Researcher: The target is a bacterial HEPN domain-containing protein: MNRARDWLEQARHNLRHAQGSLGLGDYAWACFAAQQAAEAALKGLHLARGQVAWGHSILDLLADLPEDVDVPEDLVEAAKVLDKYYIPTRYPDAHPAGPAARHYTRLEAEEALDLAQKILAFVEEKL

The starting antibody Fv is: VH: QVQLKESGPGLVAPSQSLSITCTVSGFSLTYYGVNWVRQPPGKGLEWLGMIDFGGSTSYNSALKSRLSISKDNSKSQVFLKMNSLHTDDTARYYCARSLVDAFGYWGQGTTLTVSS VL: DIQMTQSPASLSASVGETVTITCRASGNINKYLAWYQQKQGKSPQLLVYYTSTLRDGVPSRFSGSGSGTQYSLKINSLQPEDFGSYYCQHYYTDPYTFGGGTKLEIK

Where does it sit?

Modeller: On a helical surface, running from A4 to Q19 on one side and from L113 to the loop residue L127 on the other. H: and L: mark the antibody's heavy and light chains, each numbered sequentially, and unprefixed residues are the target's. All structures and binding effects here are predictions, not measurements. Each step builds on, and is compared with, the best design so far, called the reference.

Researcher: H:F53, in CDR-H2, rests against R5 and E9. Would you expect H:F53E to destabilise the complex?

Modeller: No, the complex is likely stabilised, and this becomes the reference. The glutamate forms a salt bridge with R12, which probably suits this charged patch better than an aromatic ring does. Elsewhere, H:L99 and H:Y105 gain packing on E125, while L:T53 loses its hydrogen bonds to D114 and Q117.

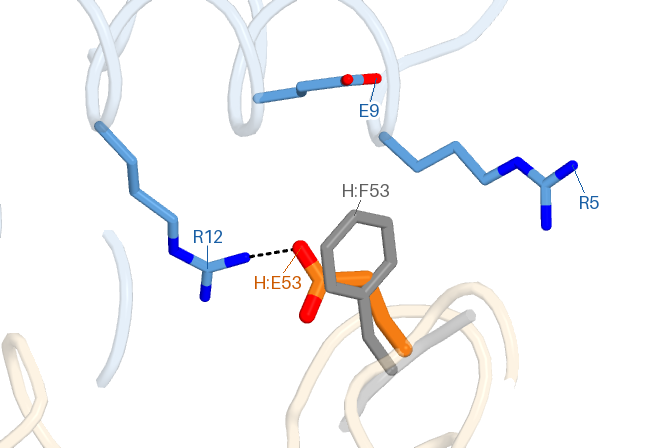
H:F53E beside R5, E9 and R12, with the old side chain gray, the new one orange and target residues blue. The close-ups each come from a single predicted structure, whose polar contacts are dashed; the description keeps to bonds found in a majority of the models.

Researcher: L:D94, in CDR-L3, has no steady target contact. What is the predicted consequence of L:D94T?

Modeller: Improvement. It joins H:F53E in the reference. The threonine has no steady contact either, so the contacts leave this gain unexplained.

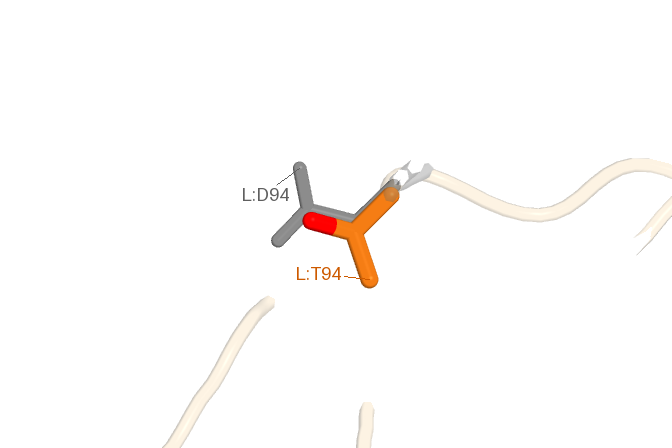
L:D94T, with no target residue near enough to draw.

Researcher: H:Y31, in CDR-H1, lies against M1, A4, R5, L8 and L127, and its backbone hydrogen-bonds to R12. L:K31 grazes D114, and the framework residue L:Y49 grazes Q117 and A121. What's the predicted binding outcome of H:Y31R+L:K31L+L:Y49W?

Modeller: A large reduction, with no reliable pose to read contacts from. Arginine may fit poorly in a largely nonpolar patch next to R5, but any of the three could be responsible.

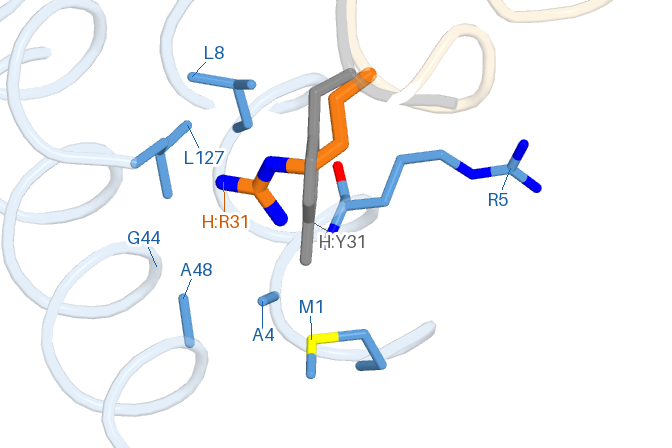
H:Y31R placed on the reference pose, near A4, R5, L8 and L127.

Researcher: L:Y32, in CDR-L1, packs against R16 and Q19. How does predicted affinity change with L:Y32N?

Modeller: It falls. Asparagine only brushes Q19, and neighbouring contacts go too: L:N30 and L:Y50 lose interactions with Q19, and L:Y92 loses its backbone hydrogen bond to R16. The ring probably supplies a broad surface that holds this cluster together.

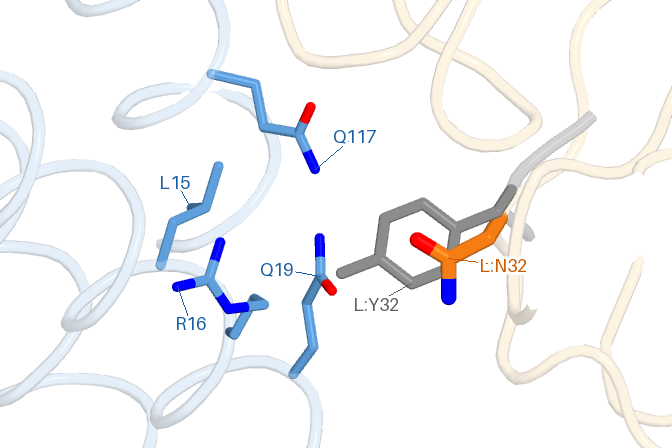
L:Y32N with L15, R16, Q19 and Q117.

Researcher: H:T30 lightly touches R5, H:R97 lightly touches E124 and E125, and L:R55 forms a salt bridge with E125. Would you expect H:T30N+H:R97W+L:R55K to destabilise the complex?

Modeller: Yes, it is likely destabilised severely, and no dependable pose emerges. Losing both arginines beside the target's glutamates could be costly, as could the bulk of tryptophan, but the effects cannot be separated.

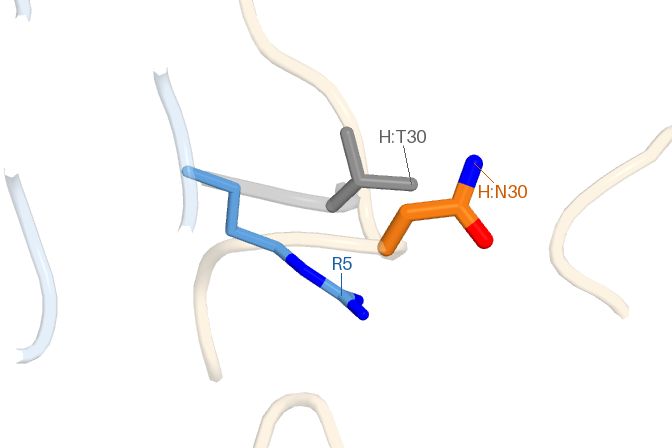
H:T30N placed on the reference pose, beside R5.

Researcher: H:T30 skims R5, H:G54 has no lasting contact, and L:N30 sits against Q19. A verdict on the predicted effect of H:T30D+H:G54S+L:N30M?

Modeller: None. The aspartate skims N2 and R5, the serine just reaches E9, and methionine takes over the packing on Q19. L:T53 comes away from K118. The new contacts seem too light or too similar to matter, and the reference stands.

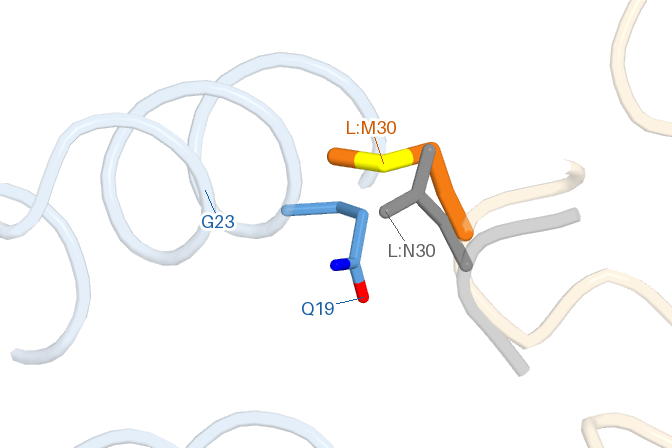
L:N30M near Q19 and G23.

Researcher: What's the predicted outcome of H:T30D alone, at that glancing contact with R5?

Modeller: No meaningful shift. H:E53 gains a backbone hydrogen bond to R5, but the aspartate only grazes N2 and R5. It forms no salt bridge, which may be why the added charge earns nothing.

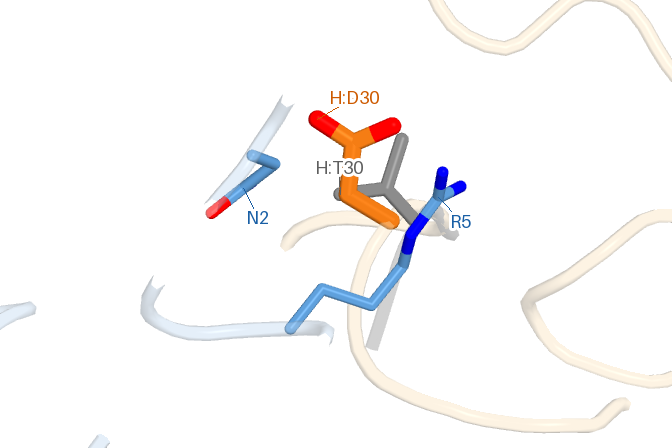
H:T30D beside N2 and R5.

Researcher: With H:T30 near R5, L:N30 on Q19 and L:R55 paired with E125, what happens to predicted affinity in H:T30D+L:N30M+L:R55K?

Modeller: It holds steady. The aspartate and methionine behave as before, while lysine makes no steady contact. The salt bridge to E125 thus looks dispensable here, which makes L:R55K a less likely cause of the earlier severe drop.

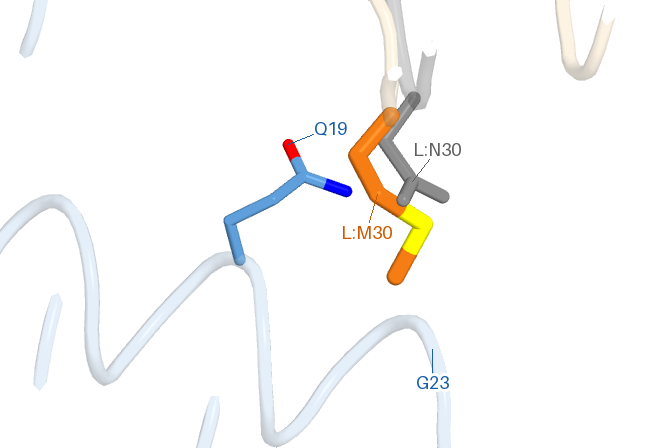
L:N30M with Q19 and G23.

Researcher: H:D101, in CDR-H3, forms a salt bridge with R16. L:Y50, in CDR-L2, hydrogen-bonds to Q19 and packs on Q19 and Q117. H:T30 brushes R5. Would you expect H:T30M+H:D101L+L:Y50N to destabilise the complex?

Modeller: Yes, likely by a wide margin, and the pose becomes uncertain. Leucine cannot pair with R16, and asparagine is probably too small to span both helices as the tyrosine does. Neither loss is isolated.

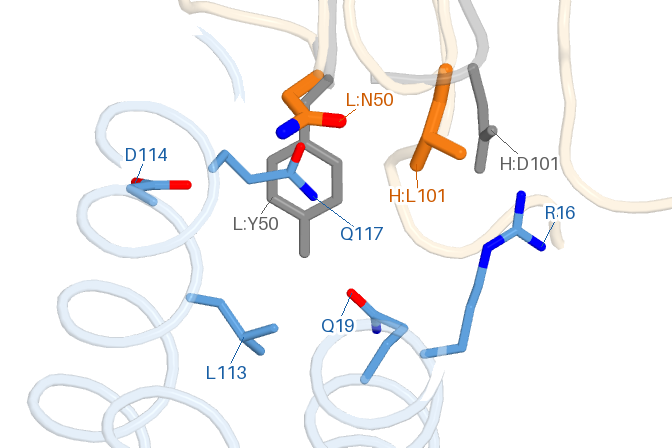
L:Y50N and H:D101L placed on the reference pose, among R16, Q19, L113, D114 and Q117.

Researcher: H:Y31 covers the patch around L8 and L127, H:T30 borders R5, and L:N30 meets Q19. What is predicted for H:T30D+H:Y31L+L:N30M?

Modeller: Unchanged. Leucine gives up M1 and A4 but keeps R5, L8, L127 and the backbone bond to R12. Elsewhere, L:K31 gains a salt bridge with D114. Hydrophobic bulk seems sufficient at H:31, even without a ring. The reference stays.

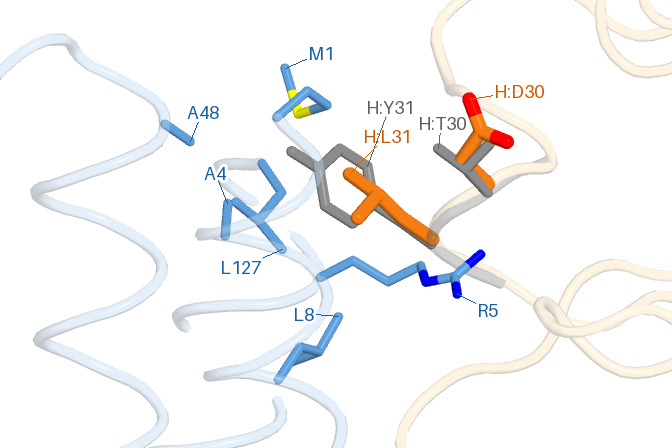
H:Y31L and H:T30D near A4, R5, L8 and L127.

Researcher: L:Y92, in CDR-L3, hydrogen-bonds to R16 through its backbone. What's the predicted binding outcome of L:Y92L?

Modeller: No real shift. Leucine keeps the same bond, presumably because a main-chain contact depends little on the side chain.

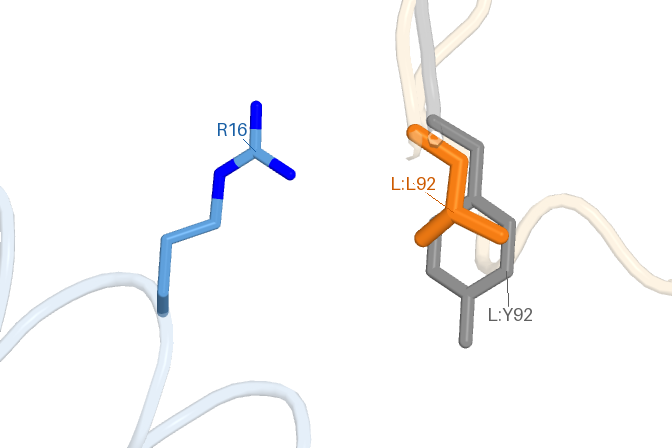
L:Y92L beside R16.

Researcher: H:Y32 packs on E124 and L127 and hydrogen-bonds to the E124 backbone. L:Y32 lies on R16 and Q19, and L:Y92 bonds to R16. Describe the change in predicted affinity from H:Y32F+L:Y32F+L:Y92W.

Modeller: It stays level. Both phenylalanines preserve the packing, though the hydrogen bond from H:Y32 is gone. Tryptophan keeps the R16 bond and adds contact with Q19. Both tyrosines appear to contribute more through packing than through their hydroxyls.

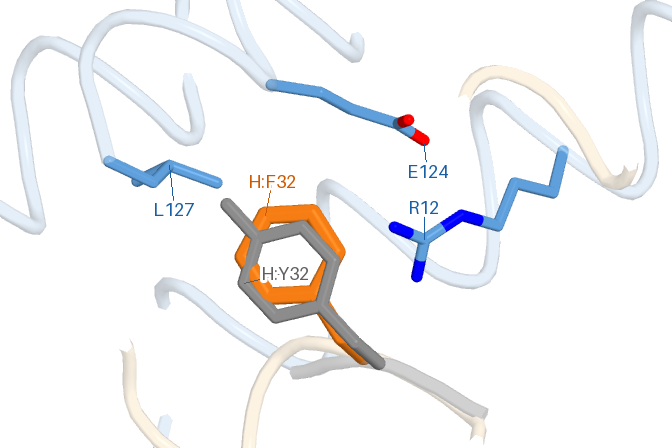
H:Y32F with R12, E124 and L127.

Researcher: H:S98, in CDR-H3, just reaches E124, H:T30 grazes R5, and L:Y32 rests on R16 and Q19. Would you expect H:T30D+H:S98Y+L:Y32F to destabilise the complex?

Modeller: Yes, it is likely destabilised heavily. The new tyrosine packs on R12, the phenylalanine retains only Q19, and H:L99 and H:Y105 lose their packing on E125, although L:T53 regains its hydrogen bonds. The other two replacements are tolerated in earlier steps, so I suspect the bulk at H:98 shifts the loop, but it is not tried alone.

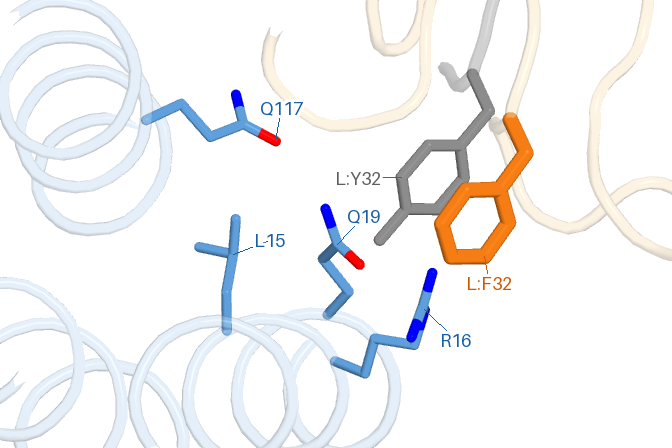
L:Y32F among L15, R16, Q19 and Q117.

Researcher: L:Y96 has no steady contact, H:T30 skims R5, and L:Y32 packs on R16 and Q19. A verdict on the predicted consequence of H:T30N+L:Y32E+L:Y96W?

Modeller: Decline. It is a large one. Glutamate touches Q19 but forms no salt bridge with R16, and L:Y92 loses its bond to that arginine. The asparagine still only skims R5, and the tryptophan finds no steady partner. This fits a need for a ring at L:32, as with L:Y32N, though the other replacements may contribute.

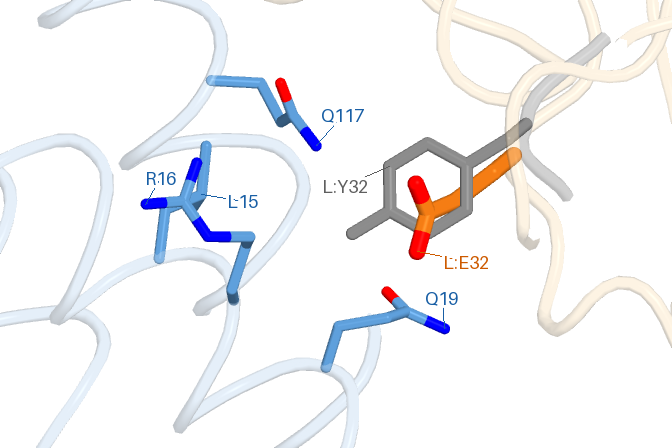
L:Y32E near L15, R16, Q19 and Q117.

Researcher: H:Y31 lies on the L8 patch, H:Y32 packs on E124 and L127 while bonding to the E124 backbone, and L:T53 rests on K118. What's the predicted binding outcome of H:Y31L+H:Y32L+L:T53S?

Modeller: An improvement, and all three are carried forward. H:L31 packs on A4, R5, L8 and L127 and keeps the backbone bond to R12. H:L32 stays on E124 and L127, and L:S53 on K118. H:R97 now hydrogen-bonds to the E124 backbone, H:L99 gains packing on E124, and H:E53 adds a backbone bond to R5. Smaller side chains may let the heavy-chain loops settle closer, but no single replacement can take the credit.

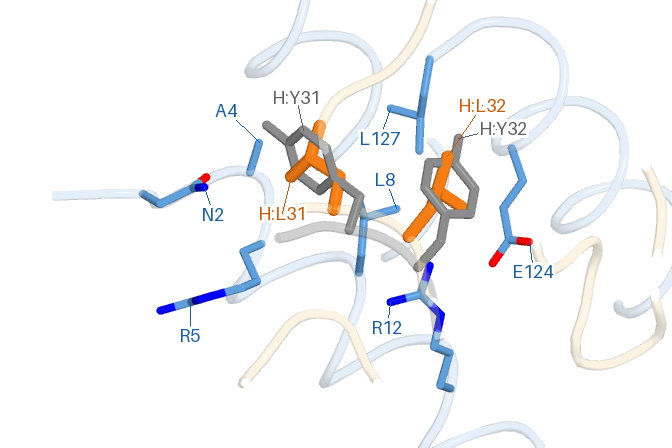
H:Y31L and H:Y32L with A4, R5, L8, R12, E124 and L127.

Researcher: Which design is best overall?

Modeller: That one, H:Y31L+H:Y32L+H:F53E+L:T53S+L:D94T. It has a confidently modelled interface and is predicted to bind far better than the start: VH: QVQLKESGPGLVAPSQSLSITCTVSGFSLTLLGVNWVRQPPGKGLEWLGMIDEGGSTSYNSALKSRLSISKDNSKSQVFLKMNSLHTDDTARYYCARSLVDAFGYWGQGTTLTVSS VL: DIQMTQSPASLSASVGETVTITCRASGNINKYLAWYQQKQGKSPQLLVYYTSSLRDGVPSRFSGSGSGTQYSLKINSLQPEDFGSYYCQHYYTTPYTFGGGTKLEIK

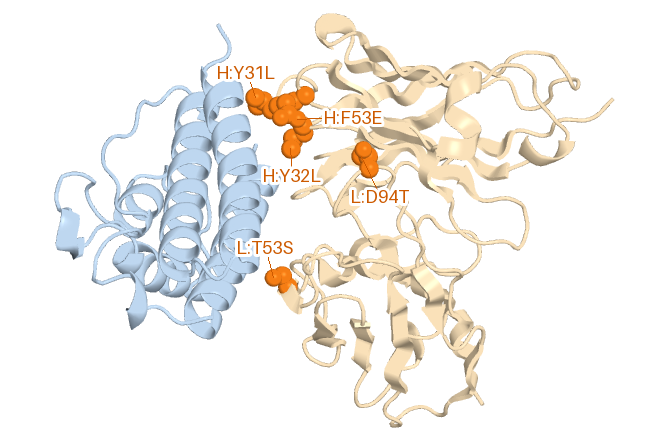
The final complex, with the target pale blue, the binder pale orange and side chains that differ from the start as orange spheres.

Researcher: What does this target want from a binder?

Modeller: The predictions favor hydrophobic side chains at H:31 and H:32 against L8, E124 and L127, with leucines in the best design, and glutamate at H:53 to pair with R12. H:L99 and H:V100 cover the helix around A121, while H:R97 and H:Y105 hydrogen-bond to E124 and E125. Around Q19, they favor an aromatic ring at L:32, with L:Y50 reaching across to Q117. Threonine beats aspartate at L:94 for no visible reason, and L:30 and L:92 tolerate the changes tried.

They argue against asparagine at L:32. Less certainly, since the evidence comes from combined replacements, they argue against glutamate there, arginine at H:31, bulky aromatics at H:97 or H:98, and giving up H:D101 and L:Y50.